# Designing an antibody Fv against ribonuclease H

The target is ribonuclease H from Prevotellaceae.

Target sequence: MSQLVNPPTYRNDTVLPLPPEVRCPSWAVDAACSGNPGPMEYQCIDLQTGEQVFHFGPVMGTNNIGEFLAIVHALALMEKQGIKDKVIYSDSYNAILWVNKKRCKTTLVRNAGTEQLHQVIARAEHWLRTHKITTPIIKWETKKWGEIPADFGRK

Starting Fv, numbered sequentially along each chain: VH: QVQLVQSGAEVKKPGASVKVSCKASGYTFTKYQMNWVRQAPRQGLEWMGMINPKRGSTRYAQKFKDRVTMTRDTSTSTVYMELSSLRSEDTAVYYCARDMRTPMGYQGFDYWGQGTLVTVSS VL: DIVMTQTPLSLSVTPGQPASISCRSSESLVDFFDLNSLYWYLHKPGQPPQLLIYLASNRYSGVPDRFSGSGSGTDFTLKISRVEAEDVGVYYCMQKVLPPYTFGGGTKVEIK

Predicted complex (target, then binder):
Amino acid sequence: MSQLVNPPTYRNDTVLPLPPEVRCPSWAVDAACSGNPGPMEYQCIDLQTGEQVFHFGPVMGTNNIGEFLAIVHALALMEKQGIKDKVIYSDSYNAILWVNKKRCKTTLVRNAGTEQLHQVIARAEHWLRTHKITTPIIKWETKKWGEIPADFGRK
Amino acid sequence: QVQLVQSGAEVKKPGASVKVSCKASGYTFTKYQMNWVRQAPRQGLEWMGMINPKRGSTRYAQKFKDRVTMTRDTSTSTVYMELSSLRSEDTAVYYCARDMRTPMGYQGFDYWGQGTLVTVSS
Amino acid sequence: DIVMTQTPLSLSVTPGQPASISCRSSESLVDFFDLNSLYWYLHKPGQPPQLLIYLASNRYSGVPDRFSGSGSGTDFTLKISRVEAEDVGVYYCMQKVLPPYTFGGGTKVEIK
């Protein structure tokens, strides 16, 4: 009796060295923030091409806000560009949970210095409520795969 | 004090390649994206692409993607732009330009190199 | 590609008088965050371009308050309330909402 054996799938069409388990085509998002609160930024990297898809910040915020916004930004951009065949990777369990619940559960104080970011958060939540999300959002397995390729390399 | 210092002017023949360098100082090199913008004589500004110096990831304008390569050397805080298969219309001043970091976001090009004239003539 | 159209192509302005430059895009420059990803640069002779305005209306650090930007969507304006000799050069708008990032054709400002 024979069985069909699938050899390991290695990505030979990607610029980045990716683990065989990582799906392509895909985008990876990540945020960085120096302090809590502090200067927060996020970015998105196309894992197949190695290109930076977008960057936002720095603005006064938190890492969790950045991780949430990065996912929603990727979703909104995919919708705007008609992209239906990619998945999103994030290494933030909390941000993925917040996206699934369509609510950024931040405790960041709302004042004149953070008002713009709170308006961005509200717009992201509104976008999630008004669009059907079919894009897979997948947890990046840092312990198995190392740093997510969208990582800023902060010291 | 932020500075972007580019390599000197180049004269090339059609079909050759040119590699322009841009050495950064006065900031943490790996935390800022770098763009390349050119201006042909009596023309406007044209964005060519960008590089993330931490990871070496790039994005090229489609017009150039088959002829341009952007790289960096983090040990010398230097980015490079190489343009191959040169044509006379590639005669231009080439600028490196850093993406801004402000409390309002990562927006626009706040520091520019002095420019590198590349002349392509037979 | 997003096409950026500037008018006028040139301005000759009496010192101390206002100037106004229009920039129009072929597509909306409003991003996911309802921010207008539109930038203004001044390119003086013999110098690299310098950033004046980011996100349509925000002055970059050190830019005099006689410069102001306004507009949204596809229509944007740079105003100089009182043109000075140091303002001479070519002004460019740029979009950064979708690559390739594209510039307007430029507006040359001169003192008459």
């Amino acid at each position: 009796m024979s069985q069909l054996v699938n050899p390991p799938t290695y990505r030979n069409d990607t610029v980045l060295p990716l683990p065989p388990e990582v799906r392509c085509p895909s985008w990876a998002v990540d945020a960085a923030c120096s302090g809590n609160p502090g200067p927060m930024e996020y970015q998105c990297i196309d894992l197949q091409t190695g290109e930076q898809v977008f960057h936002f910040g720095p603005v006064m915020g938190t890492n969790n806000i950045g991780e949430f916004l990065a996912i929603v930004h990727a979703l909104a951009l995919m919708e705007k560009q008609g992209i239906k065949d990619k998945v999103i990777y994030s290494d933030s369990y909390n941000a993925i949970l917040w996206v699934n619940k369509k609510r950024c559960k931040t405790t960041l104080v709302r004042n004149a210095g953070t008002e713009q970011l709170h308006q961005v958060i509200a717009r992201a939540e509104h976008w999630l409520r008004t669009h059907k999300i079919t894009t897979p959002i997948i947890k990046w397995e840092t312990k198995k795969w190392g740093e997510i390729p969208a990582d800023f390399g902060r010291k | 004090q932020v500075q972007l210092v580019q390599s000197g002017a180049e004269v090339k023949k059609p079909g050759a390649s040119v590699k322009v360098s841009c050495k950064a100082s006065g900031y943490t090199f790996t935390k800022y994206q770098m763009n390349w913008v050119r201006q042909a004589p009596r023309q406007g500004l044209e964005w060519m692409g960008m590089i993330n110096p931490k990871r070496g990831s790039t994005r090229y304008a489609q017009k150039f993607k088959d002829r341009v390569t952007m790289t960096r050397d983090t040990s010398t805080s230097t980015v490079y732009m190489e343009l191959s298969s040169l044509r006379s219309e590639d005669t231009a001043v080439y600028y490196c330009a850093r993406d801004m970091r402000t409390p309002m976001g990562y927006q626009g090009f706040d520091y520019w190199g002095q420019g590198t004239l590349v002349t392509v003539s037979s | 590609d997003i096409v950026m159209t500037q008018t006028p192509l040139s301005l000759s302005v009496t010192p101390g008088q206002p100037a106004s430059i229009s920039c129009r895009s072929s597509e909306s420059l409003v991003d996911f965050f309802d921010l207008n990803s539109l930038y203004w640069y001044l390119h003086k002779p013999g110098q690299p371009p310098q950033l004046l305005i980011y996100l349509a209306s925000n002055r970059y650090s050190g830019v005099p308050d006689r410069f102001s930007g306004s507009g949204s969507g596809t229509d944007f304006t740079l105003k100089i309330s009182r043109v000075e000799a140091e303002d001479v050069g070519v002004y460019y708008c740029m979009q950064k909402v979708l690559p390739p990032y594209t510039f307007g054709g430029g507006t040359k400002v001169e003192i008459k």

All structures and outcomes here are computed predictions, not measurements.

## Round 1: VL F33H

VL Phe33, in CDR-L1, rests against the target's Phe56, His73 and Val120, and its backbone hydrogen-bonds to Arg123. What happens with the smaller, polar ring of histidine?

Result: The modelled interaction gets much stronger, and this variant becomes the incumbent, the design that subsequent mutations build on. VL His33 trades the His73 contact for packing and a hydrogen bond with target Tyr42. Several VH contacts also change, so the new bond may be only part of the explanation.

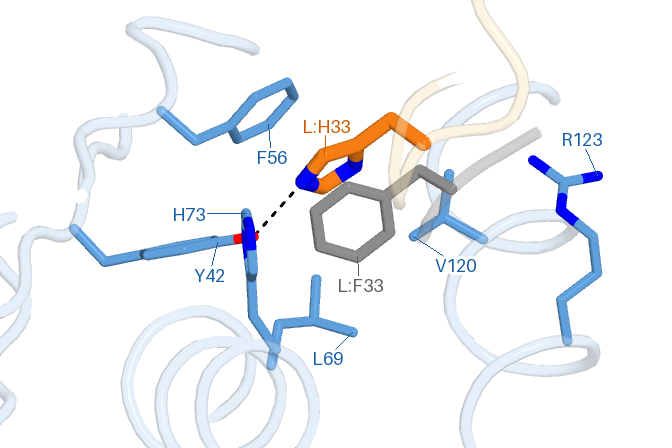
VL F33H near target Tyr42, Phe56 and Val120, with the old side chain gray, the new one orange and target residues blue. Here and below, any dashes link polar atoms that lie close in one sampled model; the text follows the consensus of the predictions, so the two can differ.

## Round 2: VH Y106D

In CDR-H3, VH Tyr106 lies against target His55 and shares a backbone hydrogen bond with Gly57. How does a short, acidic aspartate fare here?

Result: A large predicted loss leaves the incumbent in place. VH Asp106 holds no lasting contact with the target, suggesting that this design relies on the tyrosine to seat the loop.

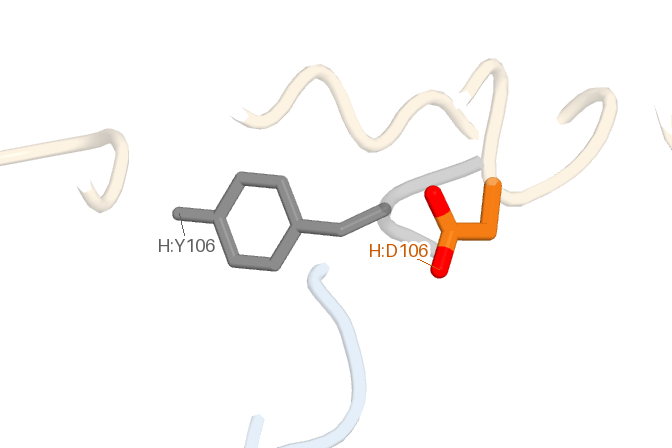
VH Y106D, with the old binder overlaid on the new pose and no target residue near enough to draw.

## Round 3: VH T58A

VH Thr58, in CDR-H2, forms a backbone-to-backbone hydrogen bond with target Gln52. Does trimming its side chain to alanine matter?

Result: The mutation is predicted to be very damaging and is dropped. VH Ala58 only grazes target Gly50, Glu51 and Gln52, without the hydrogen bond. Branched threonine favors an extended backbone, so it may hold this segment in position to pair.

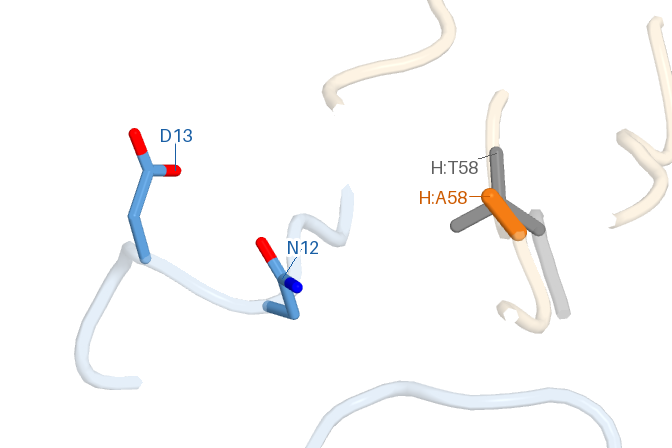
VH T58A with target Asn12 and Asp13.

## Round 4: VL D34Q

VL Asp34, in CDR-L1, sits against target Arg123 and forms a salt bridge with it. What does a longer, neutral glutamine do?

Result: The modelled interaction gets weaker, so the incumbent stands. VL Gln34 still touches the arginine but cannot form the salt bridge. Lost charge, added bulk or both may be responsible.

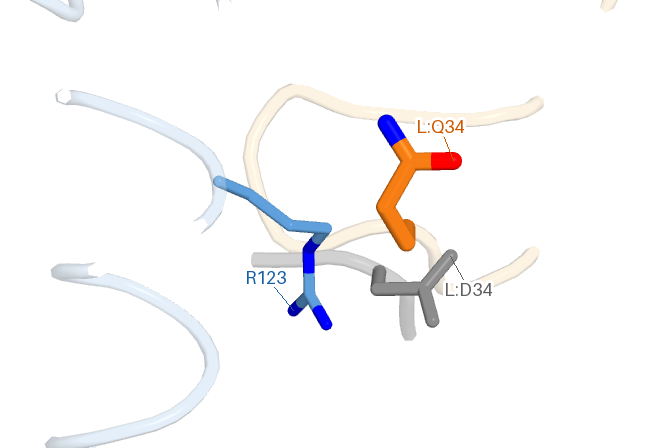
VL D34Q beside target Arg123.

## Round 5: VL H33M

VL His33 contacts target Tyr42, Phe56 and Val120, hydrogen-bonding to Tyr42 and, through its backbone, to Arg123. How does flexible, hydrophobic methionine compare?

Result: The predicted loss is large, and histidine stays. The variant cannot be placed reliably on the target, so its contacts offer no explanation. One possibility is that this aromatic neighborhood prefers a flat ring.

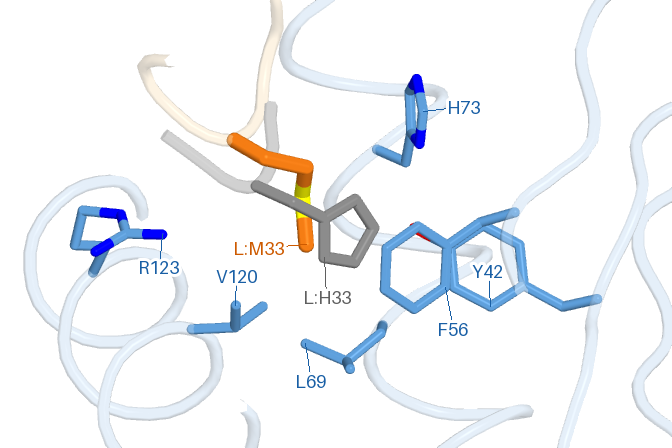
VL H33M among target Tyr42, Phe56, His73 and Val120.

## Round 6: VH M50W + P103M + G105L

VH Met50, in CDR-H2, just brushes target Gln52. In CDR-H3, VH Pro103 and Gly105 skim target Pro58 and Val59, with Gly105 also near Gly57. What comes of enlarging all three?

Result: The combination is predicted to be very damaging and is set aside. No dependable binding arrangement emerges. Crowding or an altered loop shape is plausible, since proline and glycine strongly influence backbone geometry, but no single mutation can be blamed.

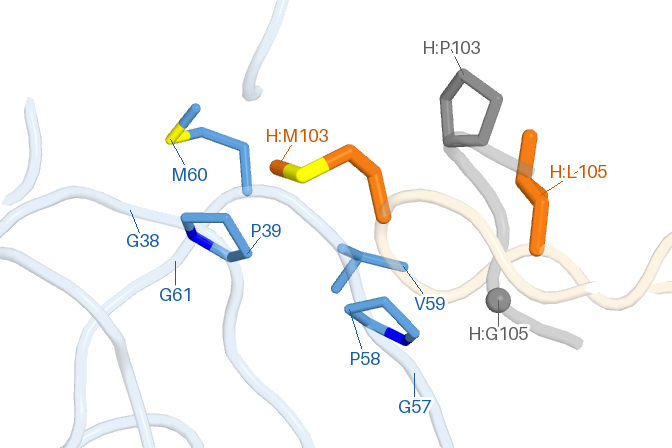
VH P103M + G105L, overlaid on the earlier design's pose, near target Gly57, Pro58 and Val59.

## Round 7: VH S57G + VL D34G + VL V97D

VH Ser57, in CDR-H2, lightly touches target Ile45 and Gln52. VL Asp34 pairs with target Arg123, while VL Val97, in CDR-L3, has no regular partner. What is the net effect of two glycines and a new aspartate?

Result: A predicted gain makes this the incumbent, with all three mutations carried forward. VL Asp97 forms a salt bridge with target Lys80, and VH Gly57 makes no stable contact. VL Gly34 gives up its salt bridge, while target Arg123 now bonds to the backbones of VL Asp31 and Phe32 instead of His33. The new charge pair or the rearranged loop contacts could contribute, but their effects cannot be separated.

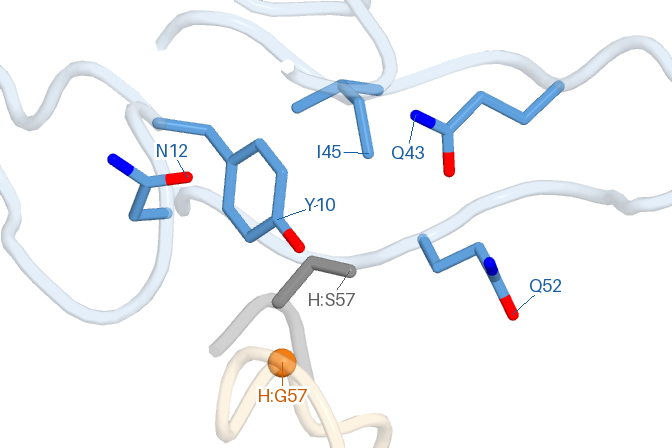
VH S57G with target Gln43, Ile45 and Gln52.

## Round 8: VL G34Y

VL Gly34 makes only glancing contact with target Arg123. What if it becomes a tyrosine?

Result: The modelled interaction gets much weaker, and glycine is retained. VL Tyr34 leans on the arginine, whose backbone partners revert from VL Asp31 and Phe32 to His33. VL Phe32 also loses touch with target Ala124. As with glutamine, a larger side chain here seems to suit the loop poorly.

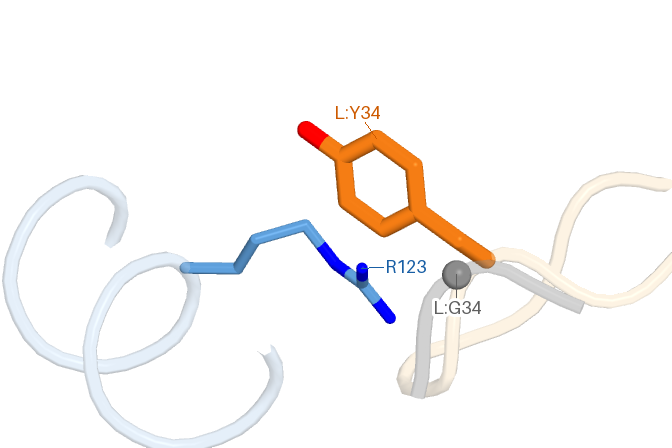
VL G34Y beside target Arg123.

## Round 9: VL L98E

VL Leu98, in CDR-L3, lies along target Lys80 and Gln81. How does a negative charge fare next to that lysine?

Result: Glutamate is predicted to be tolerated, without a clear gain, so the incumbent remains. VL Glu98 forms a salt bridge with Lys80 but loses leucine's packing, apparently an even trade.

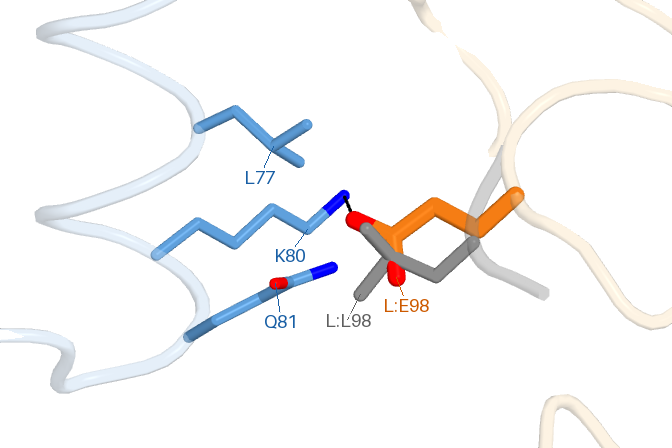
VL L98E with target Leu77, Lys80 and Gln81.

## Round 10: VL H33F

VL His33 now hydrogen-bonds to target Tyr42 and touches Phe56 and Val120. What does restoring phenylalanine do in this background?

Result: The modelled interaction is essentially unchanged, and the incumbent keeps histidine. VL Phe33 loses the Tyr42 bond but adds contact with target His73 and a backbone bond to Arg123. The pose shifts, giving VH Asn52 and Arg101 new hydrogen bonds that may compensate. Histidine's advantage in round 1 thus appears to depend on the surrounding sequence.

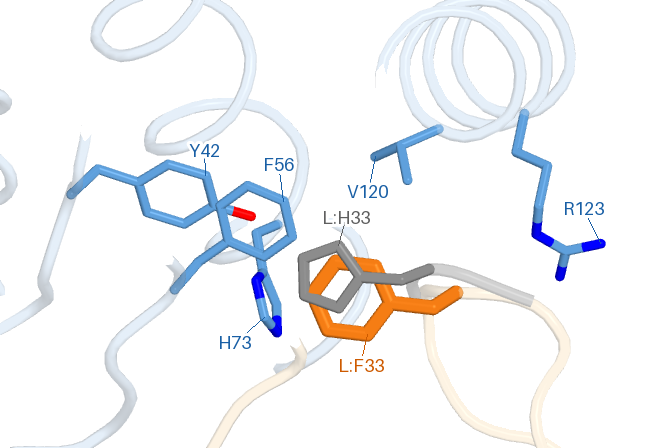
VL H33F among target Tyr42, Phe56, His73, Val120 and Arg123.

## Round 11: VH R55L

VH Arg55, in CDR-H2, hydrogen-bonds to the backbone of target Asp151 and rests on Phe152. What follows when nonpolar leucine replaces it?

Result: The mutation is predicted to be highly advantageous and joins the incumbent. The pose shifts, and VH Leu55 settles against target Leu16, Ile45 and Gly50. VH Asn52 gains a hydrogen bond to the backbone of target Gly50, and VH Arg101 gains one to target His55. Covering a hydrophobic patch, together with these bonds, probably outweighs the lost arginine contacts.

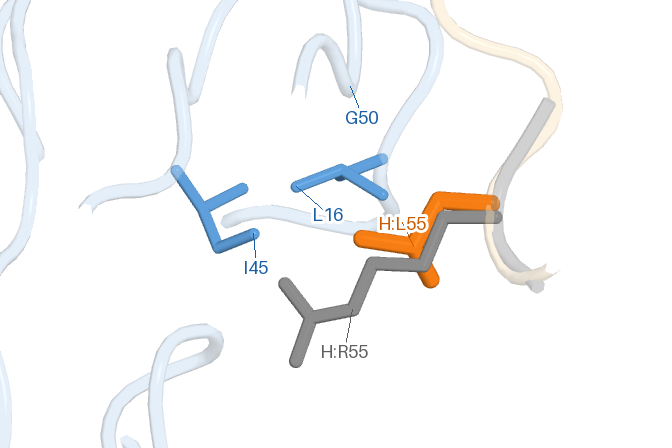
VH R55L near target Leu16, Ile45 and Gly50, with the old binder overlaid on the new pose.

## Round 12: VH R59W

VH Arg59, also in CDR-H2, lies against target Glu51 in a salt bridge. How does exchanging this arginine for tryptophan turn out?

Result: The predicted loss is large, so arginine stays. VH Trp59 contacts target Glu51 and Val53, while VH Arg101 loses its packing against target His55. The added surface likely cannot make up for the missing charge pair.

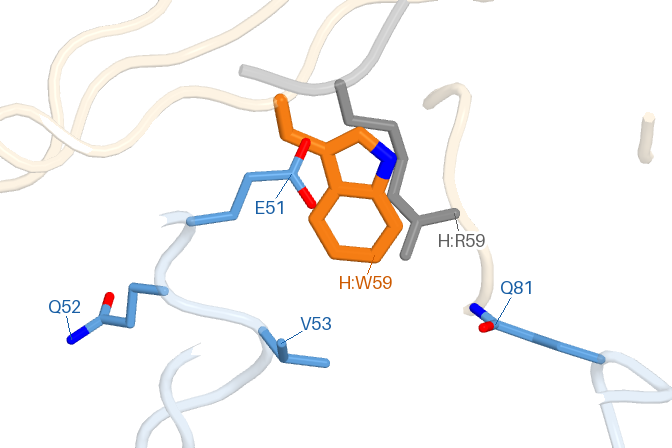
VH R59W with target Glu51, Gln52 and Val53.

## Round 13: VL F32E

VL Phe32, in CDR-L1, nestles among the target's helical residues Val72, His73, Ala76 and Ala124, with its backbone bonded to Arg123. What does glutamate do here?

Result: The modelled interaction gets far weaker, and the mutation is discarded. VL Glu32 touches target His73, Ala76 and Leu77 and forms a salt bridge with Lys80, but loses Val72, Ala124 and the Arg123 bond. A charge pair seems a poor substitute for filling this largely nonpolar site.

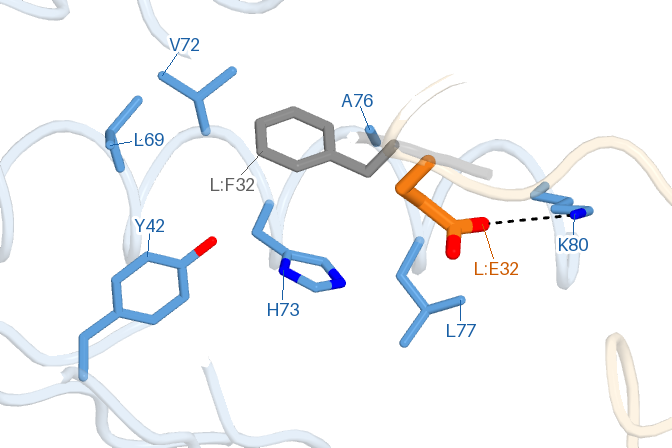
VL F32E among target Val72, His73, Ala76, Leu77 and Lys80.

## Round 14: VH Y106R

VH Tyr106 now rests against target Gln52 and His55 and hydrogen-bonds to Gln52. How does arginine compare?

Result: The change is predicted to be tolerated, with no clear difference, and the incumbent holds. VH Arg106 finds no persistent partner. The contacts do not explain why this costs so little, though the current design may depend less on this position than the design in round 2.

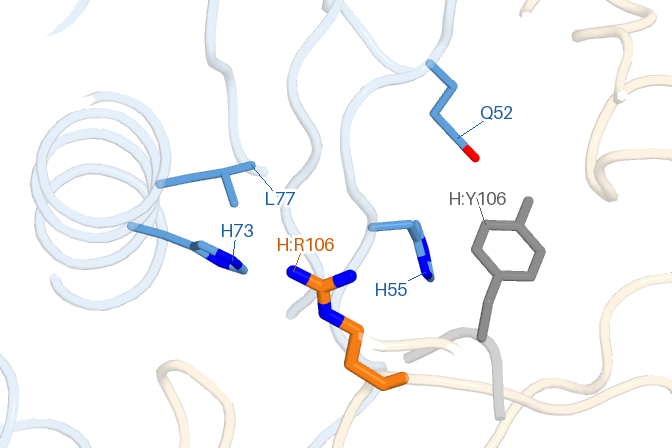
VH Y106R with target Gln52, His55, His73 and Leu77.

## Round 15: VH R101E + VH P103V + VL V30D

In CDR-H3, VH Arg101 forms a salt bridge with target Glu41 and a hydrogen bond with His55, while VH Pro103 pairs backbones with target Gly57. The backbone of VL Val30, in CDR-L1, bonds to target Lys80. What do two acids and a valine bring?

Result: Together they give a predicted loss and are not kept. VH Glu101 and Val103 make only faint contacts around target Pro58, and VL Asp30 forms a salt bridge with target Arg123. Reversing the charge facing Glu41 is a plausible cost, but this round does not isolate it.

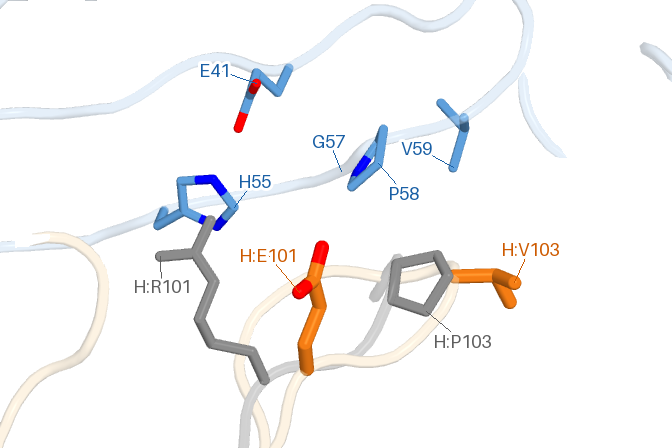
VH R101E + P103V near target Glu41, His55, Gly57 and Pro58.

## Round 16: VH Y106D + VL D31N + VL Y60F

VH Tyr106 contacts target Gln52 and His55, and the backbone of VL Asp31, in CDR-L1, bonds to target Arg123. VL Tyr60, in CDR-L2, has no consistent contact. What happens when all three change?

Result: The modelled interaction stays about level, and the incumbent is unchanged. VH Asp106 scarcely reaches tyrosine's partners, VL Asn31 preserves the backbone bond, and VL Phe60 remains unengaged. The contrast with round 2 suggests that position 106 matters less in this background, although the accompanying mutations could be compensating.

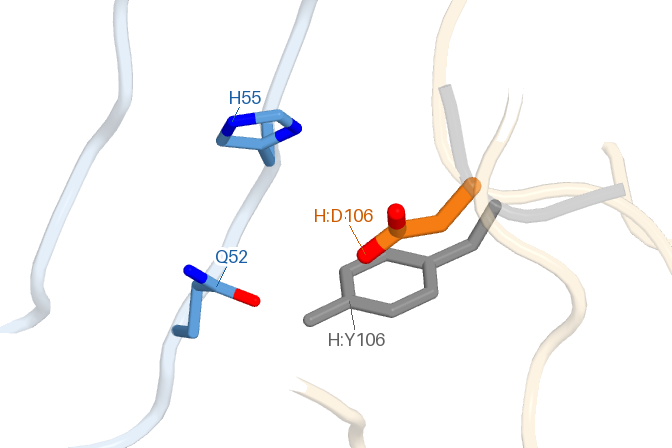
VH Y106D with target Gln52 and His55.

## Round 17: VH M50I + VH R59K + VL F32Y

VH Met50 grazes target Glu51, VH Arg59 forms a salt bridge with it, and VL Phe32 contacts target Val72, His73, Ala76 and Ala124. How do three conservative mutations add up?

Result: The set is predicted to be damaging, so the incumbent stands. VH Ile50 has no lasting contact, VH Lys59 touches Glu51 without the salt bridge, and VL Tyr32 loses Ala124. These sites may need a precise shape as well as suitable chemistry, though each mutation's share is unknown.

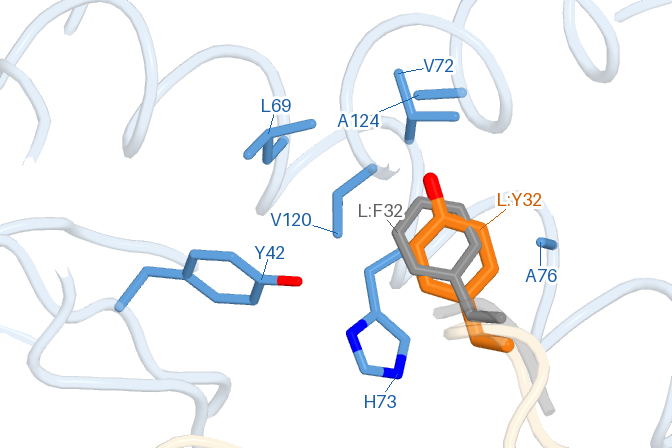
VL F32Y among target Val72, His73, Ala76 and Ala124.

## The overall best: VH R55L + S57G and VL F33H + D34G + V97D

The incumbent from round 11 is the best design, with a much stronger modelled interaction than the starting Fv.

Final sequence: VH: QVQLVQSGAEVKKPGASVKVSCKASGYTFTKYQMNWVRQAPRQGLEWMGMINPKLGGTRYAQKFKDRVTMTRDTSTSTVYMELSSLRSEDTAVYYCARDMRTPMGYQGFDYWGQGTLVTVSS VL: DIVMTQTPLSLSVTPGQPASISCRSSESLVDFHGLNSLYWYLHKPGQPPQLLIYLASNRYSGVPDRFSGSGSGTDFTLKISRVEAEDVGVYYCMQKDLPPYTFGGGTKVEIK

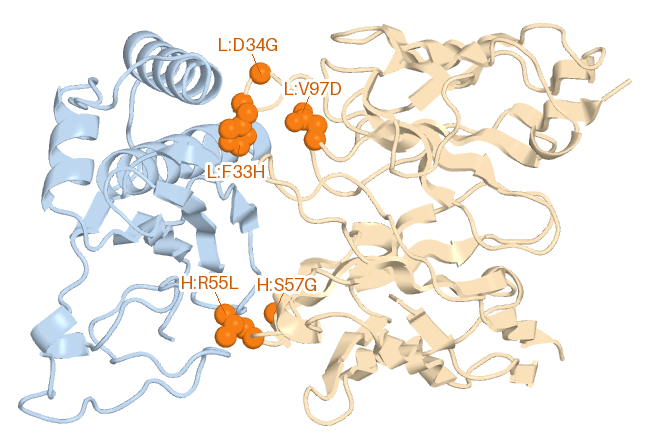
The whole final complex, with the target pale blue, the binder pale orange and side chains that differ from the start as orange spheres.

## What this target wants from a binder

The predictions favor hydrophobic side chains at two sites: leucine at VH 55 against target Leu16 and Ile45, and phenylalanine at VL 32 against the helical surface around Val72, Ala76 and Ala124. At VL 33 they favor a ring beside target Phe56 and Val120, with histidine matching or beating phenylalanine depending on the background.

Complementary charges surround these sites. Arginine at VH 59, facing target Glu51, has the clearest support. VH Arg101 opposite target Glu41 and VL Asp97 opposite target Lys80 also appear favorable, but the evidence comes only from combined mutations. Backbone hydrogen bonds seem to matter too, with threonine preferred at VH 58 and a small residue at VL 34, where CDR-L1 meets target Arg123.

VL 98 tolerates glutamate, and VH 106 tolerates change in the final background, though aspartate is costly in an earlier one. The predictions disfavor an acid at VL 32, methionine at VL 33, bulk at VL 34, tryptophan at VH 59, and enlarging VH 50, 103 and 105 together. They give no reward for a new salt bridge that comes at the expense of good nonpolar packing.